# Shaping a minibinder against MurR

The target was MurR, an HTH-type transcriptional regulator from Lachnospiraceae.

Target sequence: MEMDIIMQIEKHYLSMTKKQRQVADYIKENIDTMSFITLKEMSKELGITEITILNACKVLGYNSFNEVKYEVRKYINVNRRMALYRQNDFFNISLPEYELSDKERLLTEICMEERGLMDEYARNFDSRHIMEAARLFLEYSKIILCGRGMSHILCQWLASDLAGVQIPSMITNPELNESVFATLPAIKADTLLVAVSFPDYYFMTEQIARYAKKKGARVLSITDSPEAEVAQYADMLLTVRSTTRMFMNTASAPMALINLLVSAIKIESGVGEGSIGKEFGKLFV

Starting binder, 63 residues: MQEKQEEFLTFADVENVGDLTDAQDNLAFLVWLYLSAKVNSLTDEEREIYDKAKDIMERLFES

Structure prediction before any mutation:
Amino acid sequence: MEMDIIMQIEKHYLSMTKKQRQVADYIKENIDTMSFITLKEMSKELGITEITILNACKVLGYNSFNEVKYEVRKYINVNRRMALYRQNDFFNISLPEYELSDKERLLTEICMEERGLMDEYARNFDSRHIMEAARLFLEYSKIILCGRGMSHILCQWLASDLAGVQIPSMITNPELNESVFATLPAIKADTLLVAVSFPDYYFMTEQIARYAKKKGARVLSITDSPEAEVAQYADMLLTVRSTTRMFMNTASAPMALINLLVSAIKIESGVGEGSIGKEFGKLFV
Amino acid sequence: MQEKQEEFLTFADVENVGDLTDAQDNLAFLVWLYLSAKVNSLTDEEREIYDKAKDIMERLFES
């Protein structure tokens, strides 16, 4: 029984105070822009204290304003993808001929959500921009990858792929003090710092990216939104949405971005001399 | 060694953040970063150190 943000508002509306209802009404009326507004901006626009807005979020069943923003983003993503599925046969999934149970239908919809993240990324794909990002990995001999949780897993995947093209990298796990202490002195002007940060954004990753930029390192940020703080410190920004009804972040589209980035690195180095593909071709005829 | 450690560990004499070594920058950043994570539970001694590190980091980020 998963309830979206709109259903939660409807469920709790009559039990909310007058000011809390103003918050709920604002969310519904501004659903398309909610993900870009800050708590302070909303407070100012409504004439309602930040504490009151946070209390409204709690009444709706959410622990923070950022959680509400992510639930709004999730709601929009679901509705947008379902509309696209209706309008474009290319994106339709072949459904089974037998009757689905409610749980089986829900899982099918979740499958469509995962595909929808990939379809959205593909529709907006900018190969020139990815090729520009790939060139950074060839320009810099010192590469540091930083991320927590899912973003740490993405860093490990990227590092593994980079090793496959003989590009060494170091990983900073910002949740581990010793990892940060060991890698921070290496952040200099000769460094490419790849900051991977997805909701709920991690303060340490954001500030490491900020500090790296101040030390003259080149910062490549990978995140879900140009509004993320880590985007503000980026010399280059790659975005991919990752929210589904079941996960604040699912790895499917973010992992595809990493695979495309590494594919671009292989292509760019293959245009240059001594490409790995050419060397392997010589060994296997 | 003692003079180098005192300069490395103290922010009291920082008139120009451009004069800090990389090691001093890193230390100020680490102190600020980790004390920020518990800013609501700092002891008085930690607060004093935090305020100095914060001032250095704000000036560094703005310079």

The site was helical. It combined a largely hydrophobic stretch (MurR's Phe181, Leu184, Phe203, Met204, Ile208 and Tyr211) with a basic edge (Arg210, Lys214 and Lys215). The binder's helix 2 lay along it, while the end of helix 3 met the basic edge.

All structures and effects here were computed, so they remain unverified predictions. Each design was built from, and compared with, the best one so far, called the reference.

## Helix 3 and the acids near Lys215

F61S was predicted to make the binder bind much worse. Its Phe61, on helix 3, had rested against MurR's Arg210, Tyr211 and Lys214, and with serine no reliable complex emerged. A small polar group probably could not cover the tyrosine ring and the aliphatic stems of the basic residues.

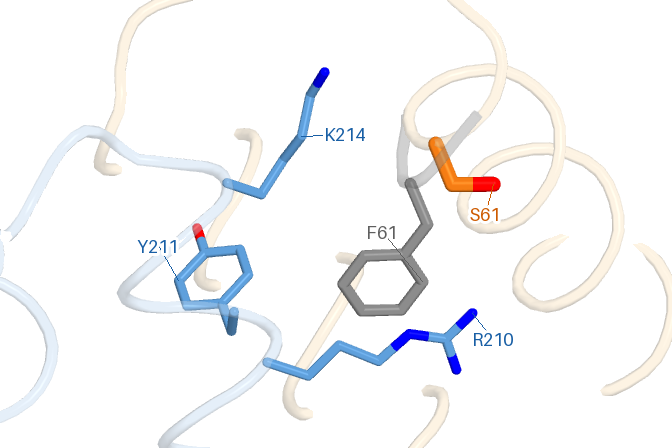
F61S overlaid on the reference pose beside MurR's Arg210, Tyr211 and Lys214, with the old side chain gray, the new one orange and target residues blue. These views use one predicted model apiece and draw its polar contacts as dashes; the text counts only contacts that most of the models share.

The predicted effect of F61M was weaker binding. The binder's placement was again uncertain, but the loss was smaller than with serine, perhaps because methionine kept some hydrophobic bulk.

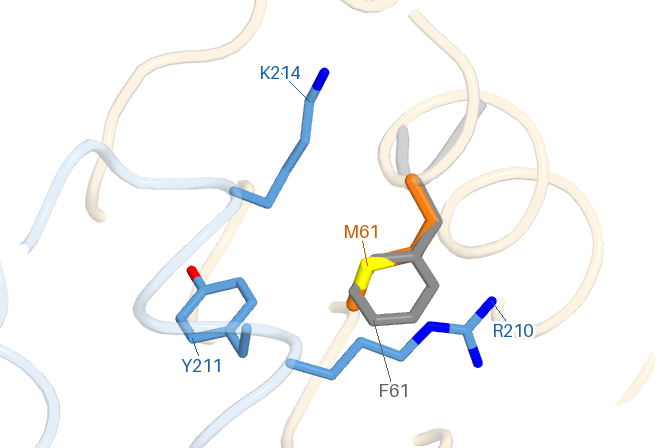
F61M overlaid on the reference pose near MurR's Arg210, Tyr211 and Lys214.

For predicted binding, D25M with F61M was very detrimental, and no dependable pose was found. The binder's Asp25, on helix 2, had formed a salt bridge with MurR's Lys215, which methionine cannot do. Since F61M alone cost less, losing the acid probably added to the damage.

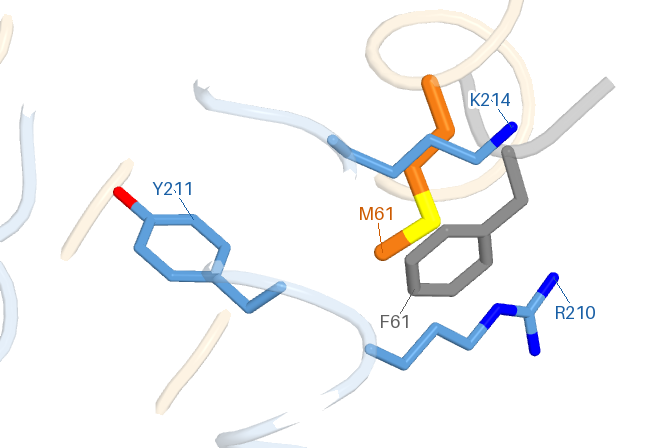
F61M with MurR's Arg210, Tyr211 and Lys214.

Following T21S, N26D and F61M, the binder was expected to bind less tightly. Its loop residue Thr21 had no stable contact, whereas Asn26 on helix 2 had touched MurR's Leu184 and hydrogen-bonded to Tyr211. The new pose was unresolved, and the outcome resembled F61M alone, revealing little about the other replacements.

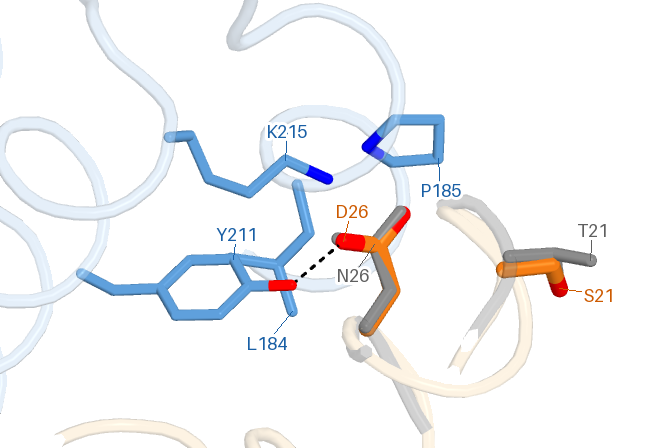
N26D and T21S with MurR's Leu184, Pro185, Tyr211 and Lys215.

D25E rendered the modelled binder stickier toward MurR. Glu25 kept the salt bridge to the target's Lys215 and added a backbone hydrogen bond with Tyr211. The extra methylene may have let the charge pair form with helix 2 better seated. This design became the reference.

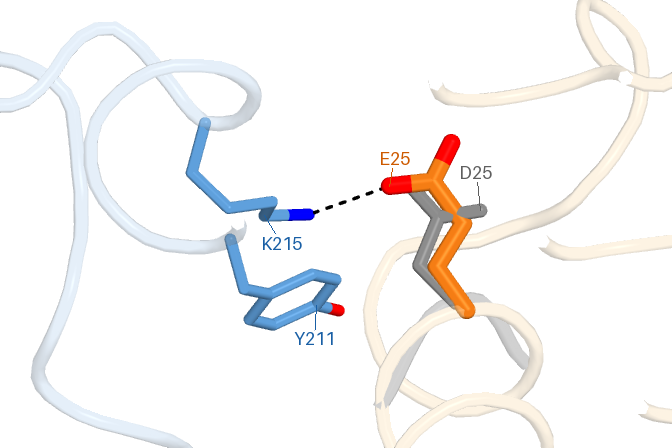
D25E beside MurR's Tyr211 and Lys215.

## Along helix 2

With D22Y, F29V and F61A, predicted binding deteriorated sharply, leaving no credible arrangement. The binder gave up Asp22's salt bridge to MurR's Lys215, Phe29's ring against Leu184, Gln207, Ile208 and Tyr211, and the Phe61 ring. Any of these losses could have mattered.

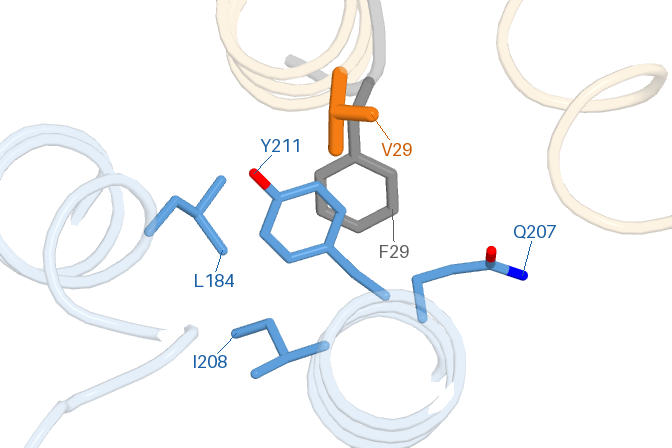
F29V with MurR's Leu184, Gln207, Ile208 and Tyr211.

E25Q, L33W and F61Y together made predicted binding much worse, and the binder could not be placed reliably. Glutamine removed the charge facing MurR's Lys215, and tyrosine added a hydroxyl at binder position 61. Tryptophan may have been too large where Leu33 had nestled against the target's Phe203, Met204 and Gln207, but the causes were inseparable.

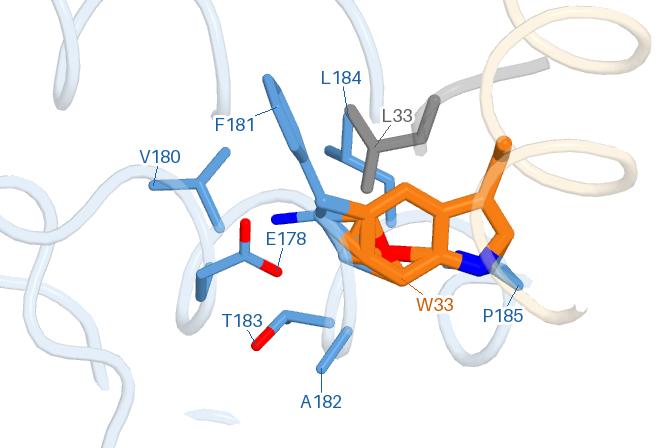
L33W near MurR's Val180, Phe181 and Leu184.

The computed effect of S36F was weaker binding. Like the serine, the new ring on helix 2 touched MurR's Phe203, and the binder's Leu30 gained contact with Val180. These contacts did not explain the loss.

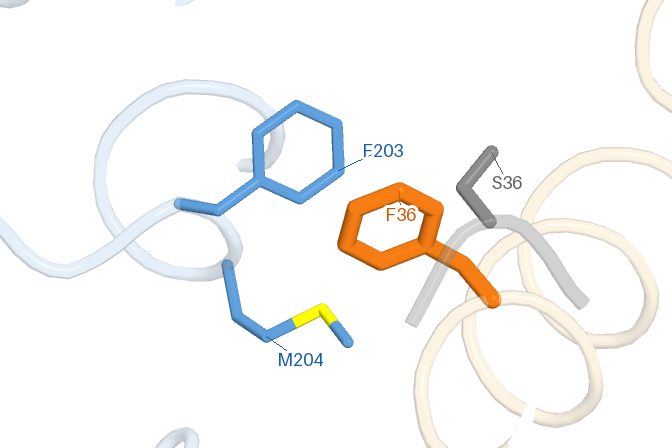
S36F beside MurR's Phe203 and Met204.

As far as modelled binding went, E25I was strongly detrimental, with no trustworthy pose. Isoleucine could not replace the binder's salt bridge to MurR's Lys215. Together with D25E, this suggested that the position needed a negative charge, preferably with glutamate's reach.

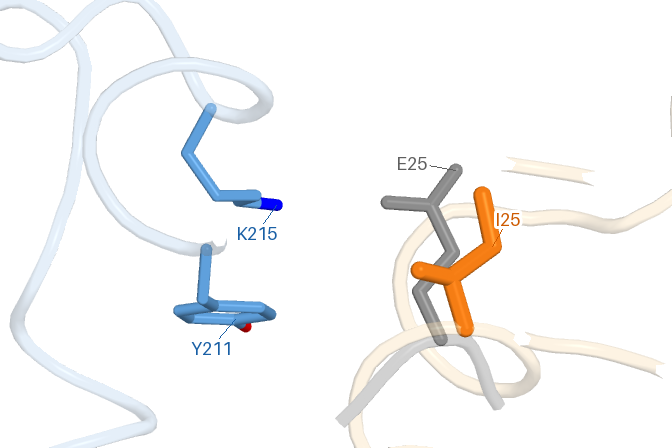
E25I beside MurR's Tyr211 and Lys215.

Following L33F, S36V and S63E, the binder was expected to hold less tightly. Phe33 kept contact with MurR's Met204 but traded Phe203 and Gln207 for Asn177, Val180 and Phe181. Val36 left Phe203 and only grazed Met204, and the terminal Glu63 lacked serine's hydrogen bonds to Lys214. The binder's Trp32 also gained Met204 while its Asn26 lost Leu184, suggesting that helix 2 had shifted.

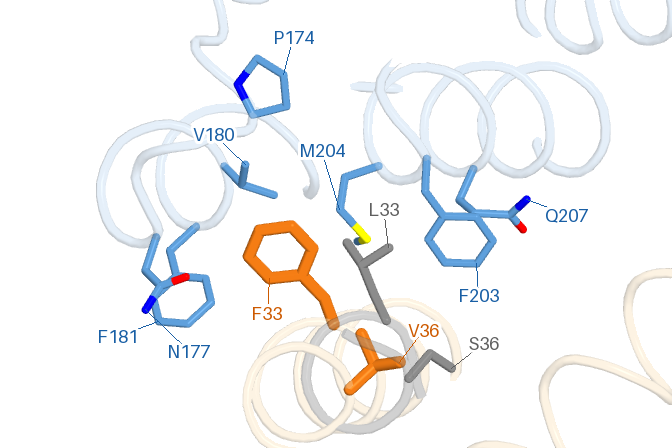
L33F and S36V among MurR's Asn177, Val180, Phe181, Phe203, Met204 and Gln207.

## Around Tyr211, Lys214 and Phe181

N26D with L60F made the binder stickier in the prediction. Asp26 preserved the asparagine's contacts with MurR's Leu184 and Tyr211. On helix 3, Leu60 had offered a backbone hydrogen bond to the target's Lys214, whereas Phe60 lay against both Tyr211 and Lys214. Elsewhere, the binder's Asp22 gained a salt bridge to Lys188, and its Ser63 lost a hydrogen bond to Lys214.

Added ring packing and more negative charge near the lysines were both plausible reasons, and neither replacement was tested alone. Both were carried into the new reference.

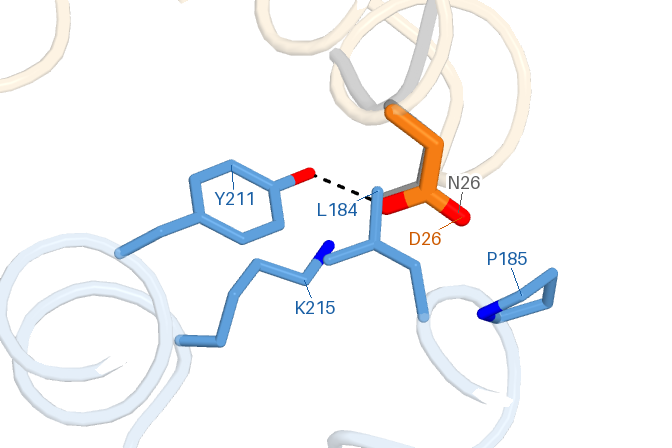
N26D with MurR's Leu184, Pro185, Tyr211 and Lys215.

With F61V, predicted binding deteriorated greatly, and the pose became unreliable. Valine is hydrophobic but short and branched, so it probably could not span MurR's Arg210, Tyr211 and Lys214 as the binder's Phe61 had.

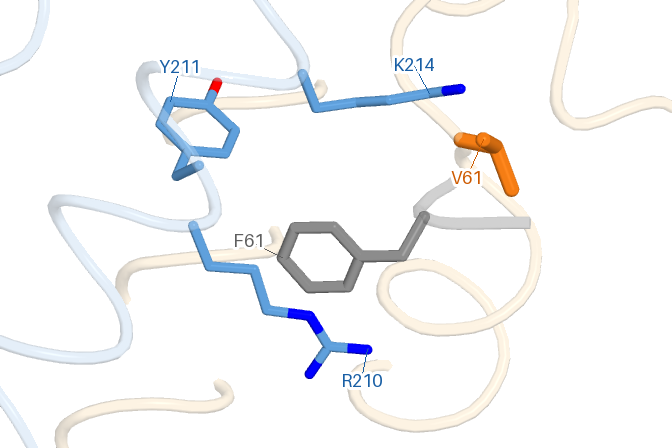
F61V overlaid on the reference pose beside MurR's Arg210, Tyr211 and Lys214.

Q2E, F61M and E62D were predicted to make the binder bind worse. This time Met61 retained the phenylalanine's partners, MurR's Arg210, Tyr211 and Lys214. Binder position 2, on helix 1, had no lasting contact either way, and the shorter Asp62 lost glutamate's faint touch on Lys214. The decline was consistent with F61M alone, though it could not be assigned to it.

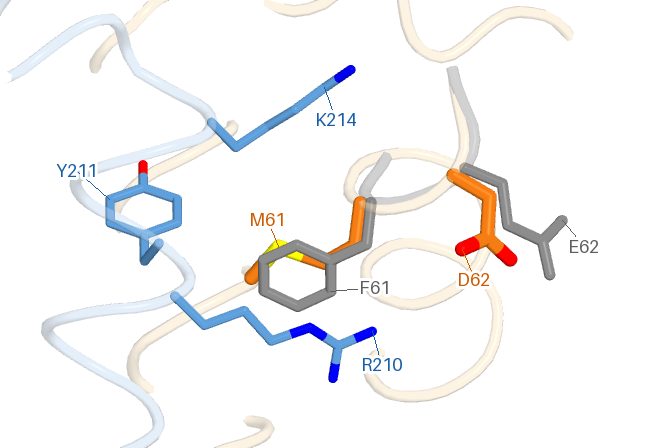
F61M and E62D near MurR's Arg210, Tyr211 and Lys214.

The expected effect of E25L, L30K and F61Y was much weaker binding, without a convincing complex. Leu25 could not pair with MurR's Lys215, and Lys30 put a charge where the binder's leucine had met the hydrophobic Phe181 and Leu184. Either could have hurt, so the effect of Tyr61 remained unknown.

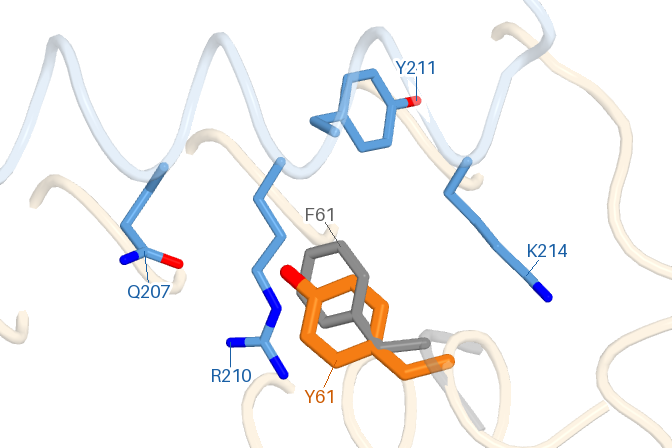
F61Y overlaid on the reference pose near MurR's Gln207, Arg210, Tyr211 and Lys214.

For predicted binding, F60Y was about neutral. Tyr60 kept the ring contacts with MurR's Tyr211 and Lys214, and hydrogen bonds to Lys214 returned, a backbone one at position 60 and another from the binder's Ser63. The hydroxyl seemed merely tolerated, and the reference kept Phe60.

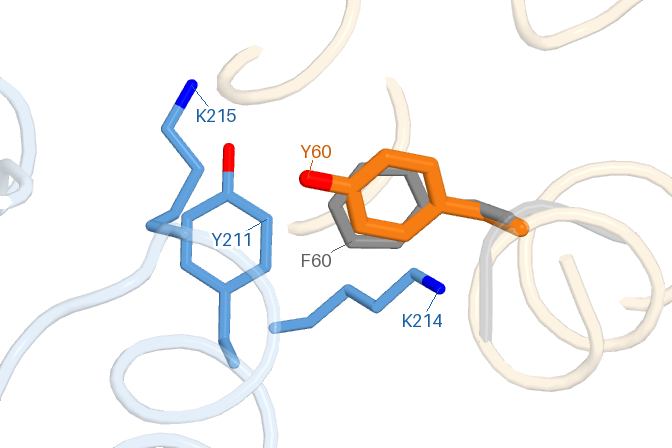
F60Y beside MurR's Tyr211, Lys214 and Lys215.

Following E6R, L30F and F61M, the binder was expected to bind more tightly. Arg6 on helix 1, like the glutamate before it, made no persistent contact. Phe30 met MurR's Asn177 and Phe181 instead of Phe181 and Leu184, and Met61 kept Arg210, Tyr211 and Lys214. The binder's Lys4 reached Phe181, while Phe60 and Ser63 gained hydrogen bonds with Lys214. In exchange, its Asp22 lost the Lys188 salt bridge, and its Tyr34 lost Phe181 and a hydrogen bond to Asn177.

Aromatic packing around the target's Phe181 may have outweighed any cost of methionine, but no replacement could be credited individually. This design became the reference.

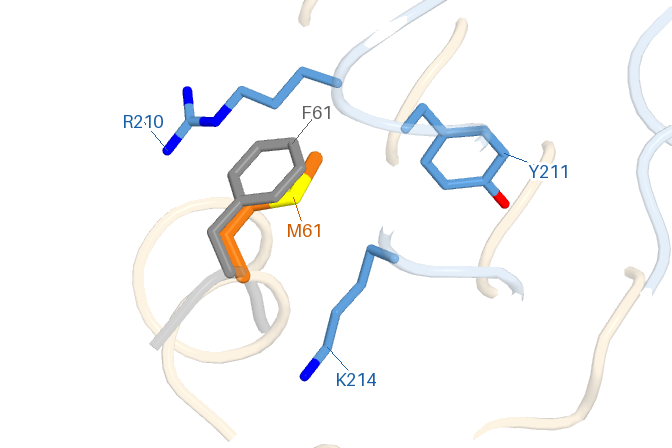
F61M against MurR's Arg210, Tyr211 and Lys214.

## The assembled interface

The best design overall carried E6R, D25E, N26D, L30F, L60F and F61M. It was predicted to bind far better than the start, with a confidently modelled interface.

Final binder: MQEKQREFLTFADVENVGDLTDAQEDLAFFVWLYLSAKVNSLTDEEREIYDKAKDIMERFMES

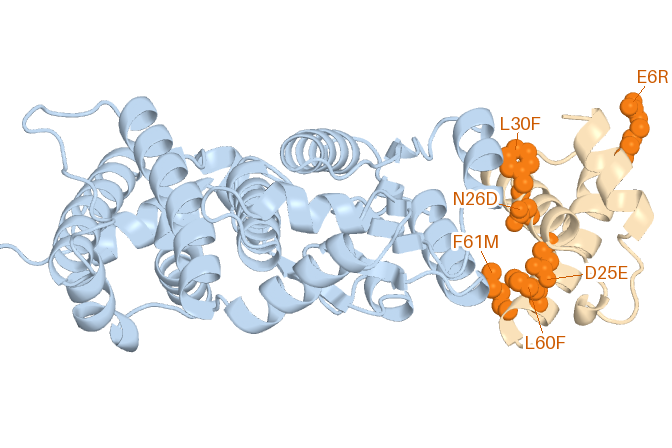
The final complex, with MurR pale blue, the binder pale orange and side chains that differ from the start as orange spheres.

## What MurR wants from a binder

The predictions favored a hydrophobic face on the binder's helix 2, with Phe29 against MurR's Leu184, Ile208 and Tyr211, Phe30 against Phe181, and Trp32 and Leu33 against Phe203. Beside it, they favored acids: Asp22 and especially Glu25 facing the target's Lys215, with Asp26 hydrogen-bonding to Tyr211. Of these choices, only Glu25 was isolated as an improvement.

On helix 3, the predictions favored an aromatic ring at position 60 and a large hydrophobic side chain at 61, covering MurR's Tyr211 and Lys214, with Ser63 hydrogen-bonding to that lysine. Phenylalanine beat methionine at 61 in the direct comparison, although the best design contained methionine.

The clearest things to avoid were small side chains at binder position 61, loss of the acid at 25 and a bulky ring at 36. Aromatic rings at 33 and lysine at 30 also appeared only in poorer designs, but always alongside other replacements.